# Mutating a minibinder against a Cytophagales cytochrome c domain protein

The target was a cytochrome c domain-containing protein from Cytophagales. Its binding site was a mostly helical surface with a loop along one edge.

Target sequence: MKKTILYLFALVTFFACQTNSQTEEKSTAVGHEGWLEGTSEEKFEEVAHQLGGFSRTMVEVSYRYSELYWSGMDENWGYAEHQVEHIIEAMEDGLKRRPERAESAESFMKESIPAIEALIKKEDKEEFLKGFRALTSGCNACHAKEGESYIMIAEPEIRTSPVRF

Starting binder, 86 residues: SNFFSNGYYDPQITSDAAALHSDVVSYDKYSSEEAADKFVELFGQMSSEERADFVEMVEFQIEIYNLSEEKRAKLYDALAALKELQ

Co-folded model of the target and the binder:
Amino acid sequence: MKKTILYLFALVTFFACQTNSQTEEKSTAVGHEGWLEGTSEEKFEEVAHQLGGFSRTMVEVSYRYSELYWSGMDENWGYAEHQVEHIIEAMEDGLKRRPERAESAESFMKESIPAIEALIKKEDKEEFLKGFRALTSGCNACHAKEGESYIMIAEPEIRTSPVRF
Amino acid sequence: SNFFSNGYYDPQITSDAAALHSDVVSYDKYSSEEAADKFVELFGQMSSEERADFVEMVEFQIEIYNLSEEKRAKLYDALAALKELQ
Repeated sequence: MKKTILYLFALVTFFACQTNSQTEEKSTAVGHEGWLEGTSEEKFEEVAHQLGGFSRTMVEVSYRYSELYWSGMDENWGYAEHQVEHIIEAMEDGLKRRPERAESAESFMKESIPAIEALIKKEDKEEFLKGFRALTSGCNACHAKEGESYIMIAEPEIRTSPVRF
Repeated sequence: SNFFSNGYYDPQITSDAAALHSDVVSYDKYSSEEAADKFVELFGQMSSEERADFVEMVEFQIEIYNLSEEKRAKLYDALAALKELQ
């Protein structure tokens, strides 16, 4: 038992030394209390993991969607424009991390988003609110294509941010 | 103001309507006749409020979406078929 453990330890040490000297270099741990460890590649992989998947994207999109609604209700078209810009950025970043979602999101990105952008430029509250209903349908279409119809989006009922006009 | 989402509509009908519209408009999934038949079939499962909202949505999307002539024609055919049922 002691001799077998010693041989296993020596073999692991030997392979680790050869592998590290030939393929990858470890570098100094970084971040608070050194939580990012290992090779540069290992550190970037952990950071990429911590950025999260498409569910993380939906958290931001959900907030922006709600603020977009209230911006139209307040006729704050500059704020509406900023919300749509951030929805686009969040979606593009999320689709880069989860490219398998791109087909399901195509309708939203190519039809729903340009339509609401055009209505923001018109600065007509009644037309915007109709367009926002169509945008909501676009949200639900993507969820249906992903087999997640239980995530049904409806127009906001309350304000959750201090922004007013 | 919610299409299919203001708490009075069947969630499955709401989801199916959104998906069908997307399949016709964005994914070019059906011929004009197939699209119209699919819309009519779904329309038959809707309440009168759901039907009114669905027609309004299709009419509005014809106006505001940047669609090819072919896709626009598919929506016109579907809309005509739905209006005959009202």

In the starting model, binder helix 1 lay across the target's S137, N140 and A141 and reached its loop at S149 and M152. Just past that helix, the binder's Y27 met target residues E103 to S107, while helix 3 and the following loop covered the target's A115 and L119. All structures and changes in binding described here were computed, not measured. Mutated residues always belong to the binder.

## 1. S5I, A19F and Y65L

The loop residue Y65 rested against the target's E111 and A115. S5 only grazed target T136 and A154, as A19 did target A141 and A144. This mutant was predicted to bind much more weakly than the starting design, which remained the baseline. It could not be placed reliably on the target, so there were no contacts to show which mutation was responsible.

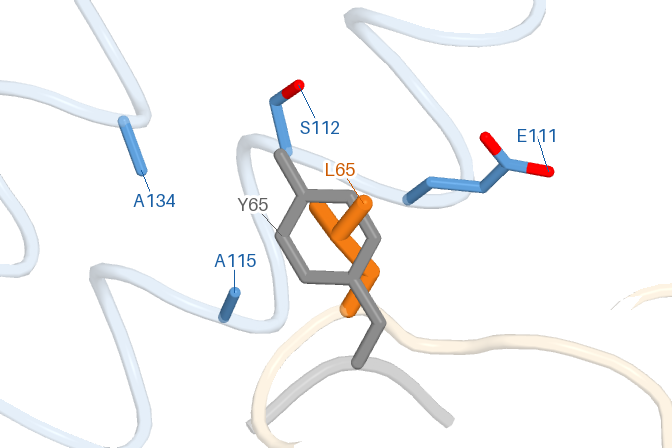
Y65L near target E111, S112, A115 and A134, with the old side chain gray, the new one orange and target residues blue. Dashes in these pictures mark polar contacts in a single prediction; the text goes by what most predictions agree on, which may be fewer bonds.

## 2. Y27F

Y27 hydrogen-bonded to the target backbone at E103, S104 and S107, and lay against target E103, E106, S107 and K145. Removing its hydroxyl left predicted binding about the same, and the mutation was not kept. Phenylalanine held on to target E103 and K145 but made none of those hydrogen bonds, and the bond from binder S15 to target S149 also went. The hydroxyl may have earned little more than it cost to take out of water.

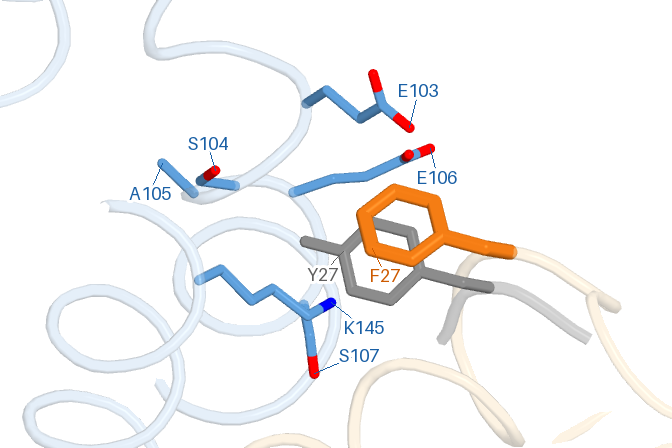
Y27F beside target E103 to S107 and K145.

## 3. N66Y

N66, in the loop after helix 3, brushed the target's E111. With tyrosine there, the binder was predicted to bind more weakly. The ring found target P114, while binder S15 lost its hydrogen bond to target S149. That bond had also vanished in Y27F without penalty, so the contacts did not readily explain the decline.

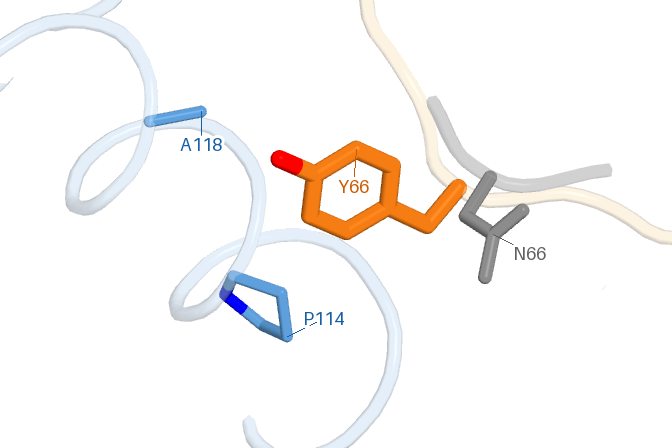
N66Y with target P114 and A118.

## 4. S15M

S15, on helix 1, hydrogen-bonded to S149 in the target loop. The methionine mutant was predicted to bind much more tightly and became the baseline. M15 settled among target N140, H143, A144, S149 and M152, although binder V25 lost contact with target E111. A long, flexible, nonpolar side chain probably filled the recess between helix and loop, burying surface that serine could not reach.

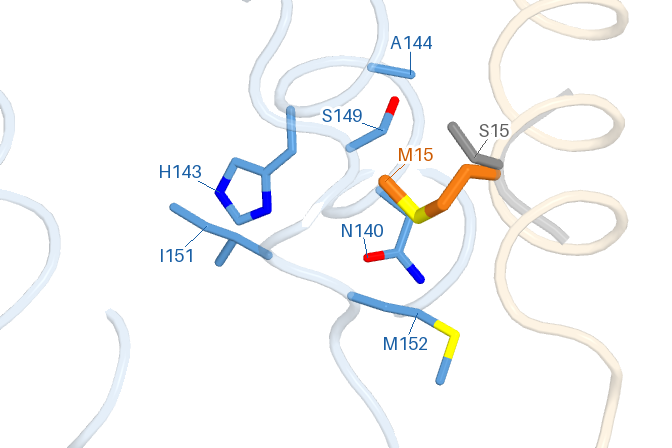
S15M among target N140, H143, A144, S149, I151 and M152.

## 5. M15S, Q61L and I64L

M15 occupied that recess, while on helix 3, Q61 skimmed the target's A134 and S137 and I64 leaned on its A115. Binding was predicted to be much weaker than for the baseline. S15 recovered only its hydrogen bond to target S149, L61 grazed target A134, and L64 met target A115 and L119. Given the previous mutant, losing methionine was probably enough to account for the drop.

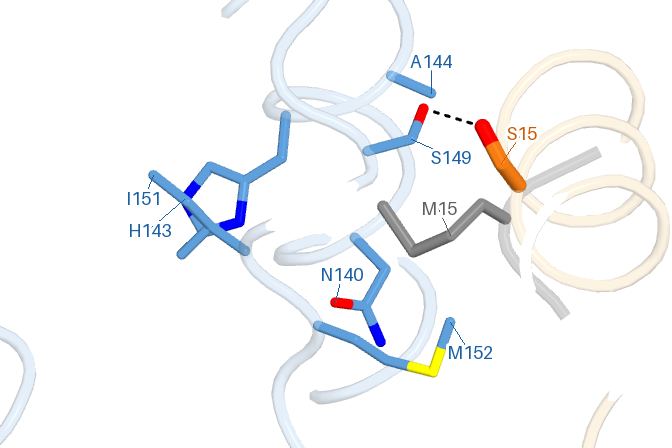
M15S with target N140, H143, A144, S149 and M152.

## 6. T14L, Y65T and L67H

T14, on helix 1, sat against the target's M152. Y65 covered target E111 and A115, and its loop neighbour L67 just reached the same glutamate. Together, these mutations gave a binder predicted to bind far more weakly. L14 added contact with target N140 and H67 hydrogen-bonded to target E111, but T65 kept only a glancing contact with that glutamate. Loss of the aromatic ring was a plausible cause, though it was not tested alone.

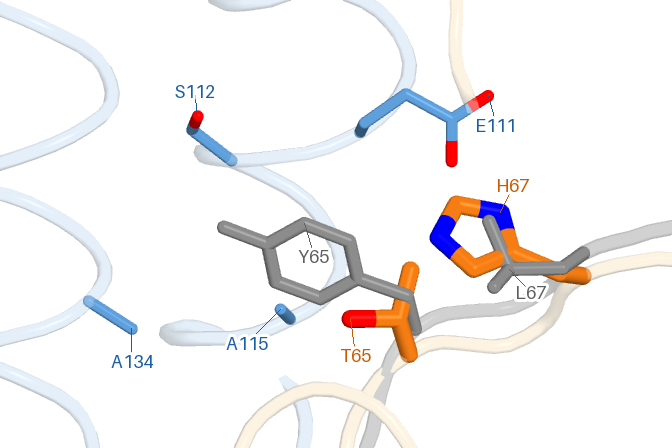
Y65T and L67H near target E111, S112, A115 and A134.

## 7. A18G, A19V and S26Q

All three positions lay on helix 1. A18 nestled against the target's S137, N140 and A141, A19 lightly touched its A141 and A144, and S26 hydrogen-bonded to its S107 and E111. The mutant was predicted to bind much more weakly. G18 scarcely reached the target, V19 stayed peripheral, and Q26 lay on target E106 and S107 without the hydrogen bonds. The missing methyl and lost bonds could both have mattered, as could the poorer helix propensity of glycine and valine.

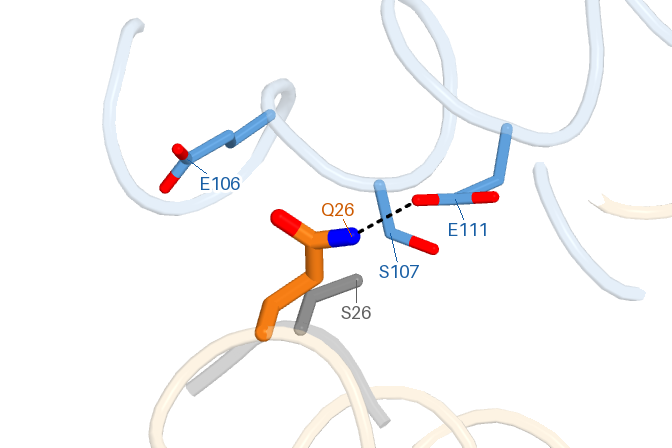
S26Q beside target E106, S107 and E111.

## 8. D77E

D77, on helix 4, had no lasting contact with the target. Predicted binding was essentially unchanged, and the baseline stood. Glutamate also stayed clear of the interface, so keeping the charge and adding a methylene presumably altered little.

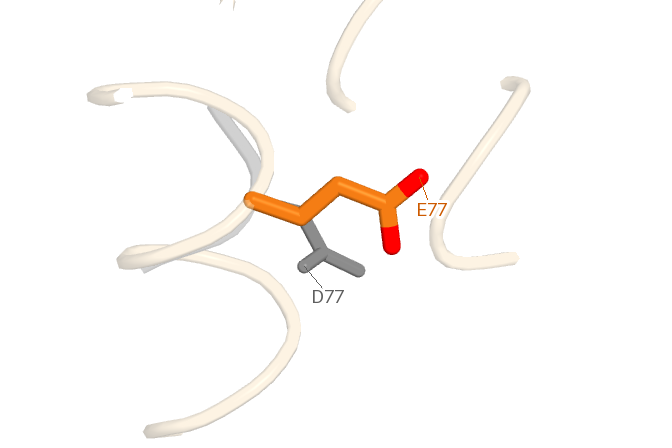
D77E, with no target residue near enough to be drawn.

## 9. F4Y

F4, in the N-terminal loop, did not consistently touch the target. The tyrosine mutant was predicted to bind about as tightly as the baseline and was not carried forward. Y4 brushed target R133 and E155, apparently too lightly to matter.

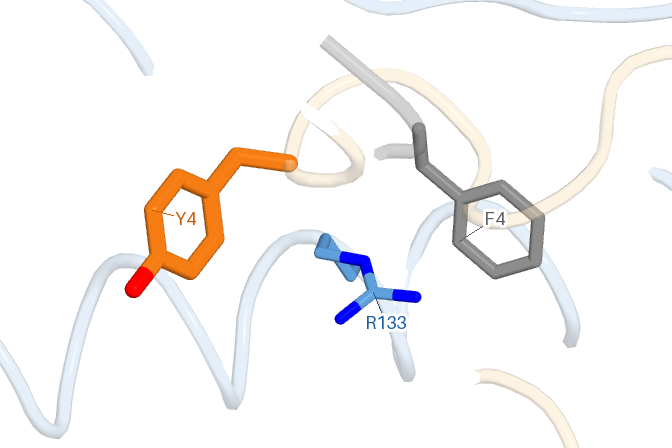
F4Y near target R133.

## 10. D28G, M57T and I64L

The loop residue D28 made no stable target contact, whereas on helix 3, M57 lay against the target's R133 and I64 against its A115. The prediction was for much weaker binding. The binder shifted, leaving T57 just within reach of target A134 and S137 and moving L64 onto target L119 and K130.

Binder E56 gained a salt bridge to target R133, but binder A18 lost target N140 and binder S26 lost target S107. The new contacts seemingly did not repay the disturbance to helix 1, though no one mutation could be blamed.

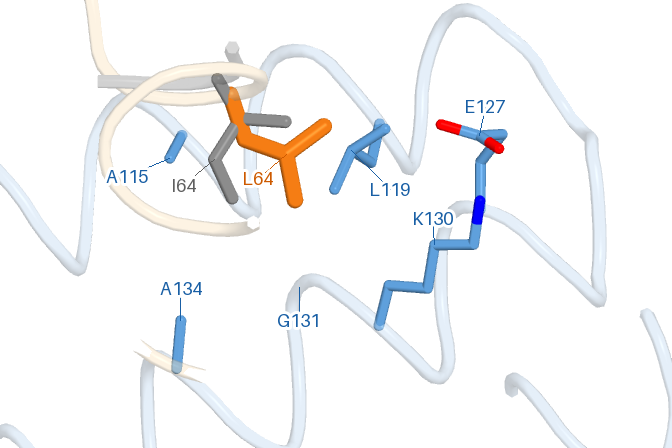
I64L among target A115, L119, E127, K130, G131 and A134.

## 11. S5H, D53K and Q61H

All three original residues made marginal contacts: S5 with the target's E155, D53 on helix 3 with its R133, and Q61 with its A134 and S137. This combination was predicted to bind more weakly. H61 settled against target A134, while H5 and K53 made no persistent contact. Replacing a negative charge with a positive one near the target's arginine may have hurt, but the contacts left the cause open.

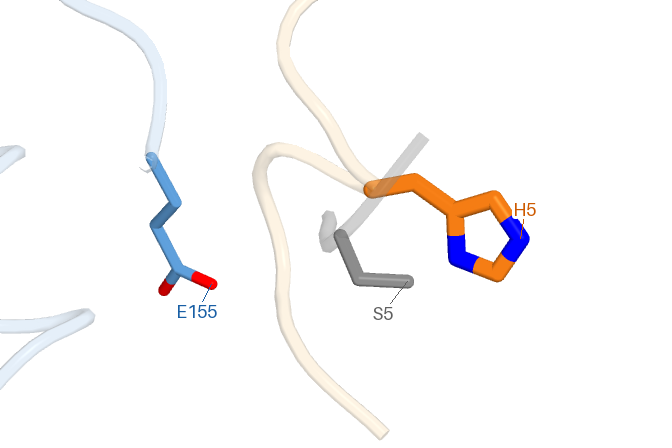
S5H near target E155.

## 12. A18Q

The methyl of A18 faced the target's S137, N140 and A141. With glutamine in its place, the binder was predicted to bind far more weakly. Q18 packed only against target N140. Farther along, binder Y27 lost its packing with target E103 and E106 and its bond to the target's S104 backbone. New hydrogen bonds, from binder S22 to target K145 and binder Y65 to target S112, did not compensate. The helices probably approached too closely here to admit a long side chain.

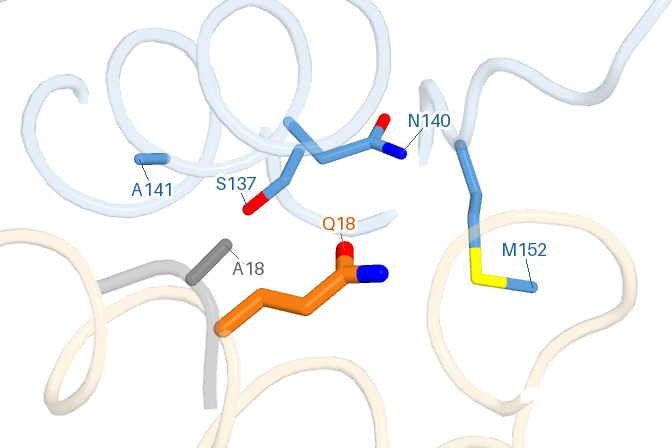
A18Q with target S137, N140, A141 and M152.

## 13. A18G, M57E and Q61S

A18 sat at that close approach, M57 rested on the target's R133, and Q61 skimmed its A134 and S137. Much weaker binding was predicted, and no dependable bound arrangement emerged. Losing nonpolar packing on both helices at once was a possible reason, but there were no contacts to check it against.

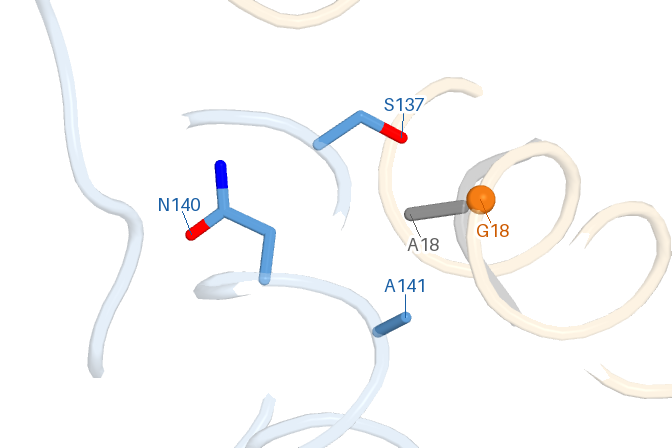
A18G with target S137, N140 and A141.

## 14. M15Q, Q61K and L67F

M15 filled the recess by the target loop, Q61 lay lightly on target A134 and S137, and L67 grazed target E111. The mutant was predicted to bind much more weakly. Q15 kept only target S149, although K61 hydrogen-bonded to target S137 and F67 packed against target E111. The binder moved, and among the losses was the salt bridge from its D23 to target K145. Glutamine is about as long as methionine, which suggested that the recess needed nonpolar character as well as reach, though the other mutations may have contributed.

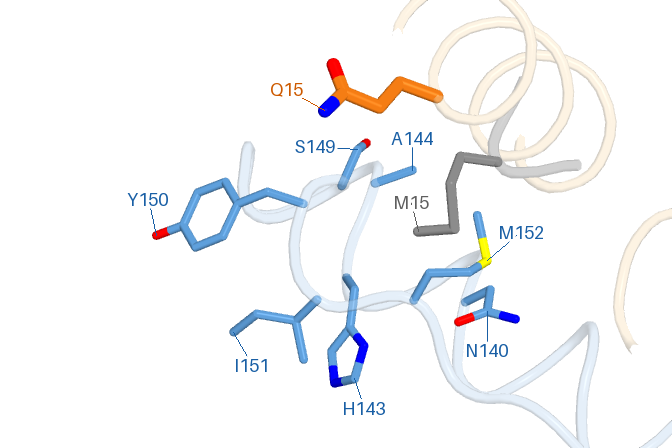
M15Q among target N140, H143, A144 and S149 to M152.

## 15. S5A, S32A and I64N

S5 brushed the target's E155, S32 on helix 2 had no regular target contact, and I64 leaned on target A115. This mutant was predicted to bind more tightly and became the baseline. Neither alanine engaged the target, and N64 only grazed target A115 and L119, but binder F60 gained packing against target A115 and A134. Asparagine may have left that ring room to settle, or A32 may have steadied its helix; the effects were not separated.

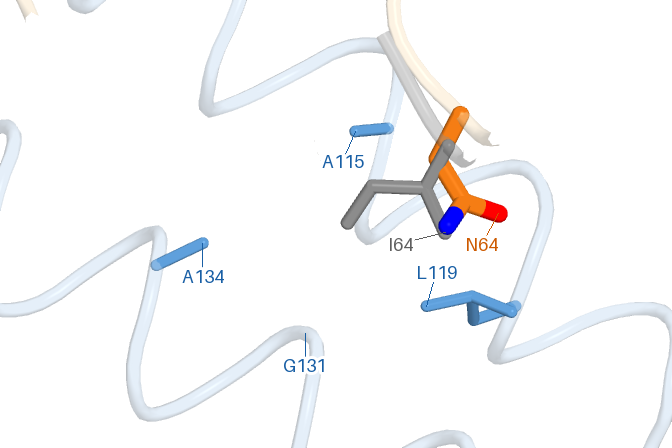
I64N near target A115, L119, G131 and A134.

## The final design and what the target wants

The best design carried S5A, S15M, S32A and I64N, and was predicted to bind much more tightly than the starting binder, with a confidently modelled interface.

Final sequence: SNFFANGYYDPQITMDAAALHSDVVSYDKYSAEEAADKFVELFGQMSSEERADFVEMVEFQIENYNLSEEKRAKLYDALAALKELQ

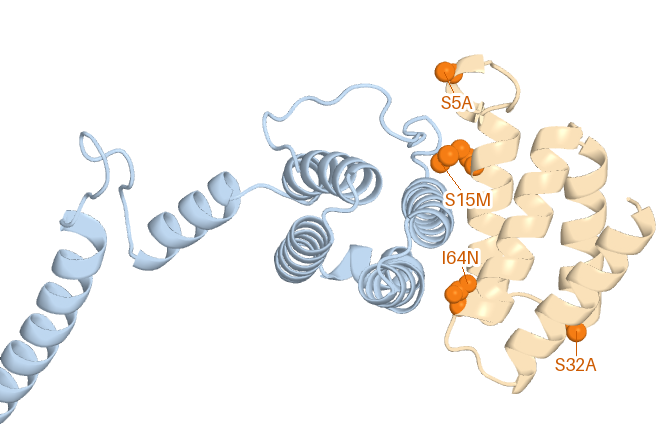
The final complex, with the target pale blue, the binder pale orange and side chains that differ from the start as orange spheres.

The predictions most clearly favored two features of binder helix 1: a long nonpolar methionine at position 15, between the target's N140, A144 and M152, and a small alanine at 18, against its S137 and A141. At binder position 27, either tyrosine or phenylalanine served. The final model also kept hydrogen bonds from binder S22 and S26 to target S107 and a salt bridge from binder D23 to target K145, none tested in isolation.

On the other side of the interface, the favored design laid F60 over the target's A115, L119 and A134, Y65 over its E111 and A115, and E56 and M57 against its R133. Mutants replacing binder M57 or Y65 all fared much worse in the predictions, though always alongside other mutations, while position 64 did not require a hydrophobic residue. The predictions argued against a short or polar side chain at 15, bulk or probably glycine at 18, and tyrosine at 66, and they gave no reward for peripheral contacts gained while helix 1 lost its fit.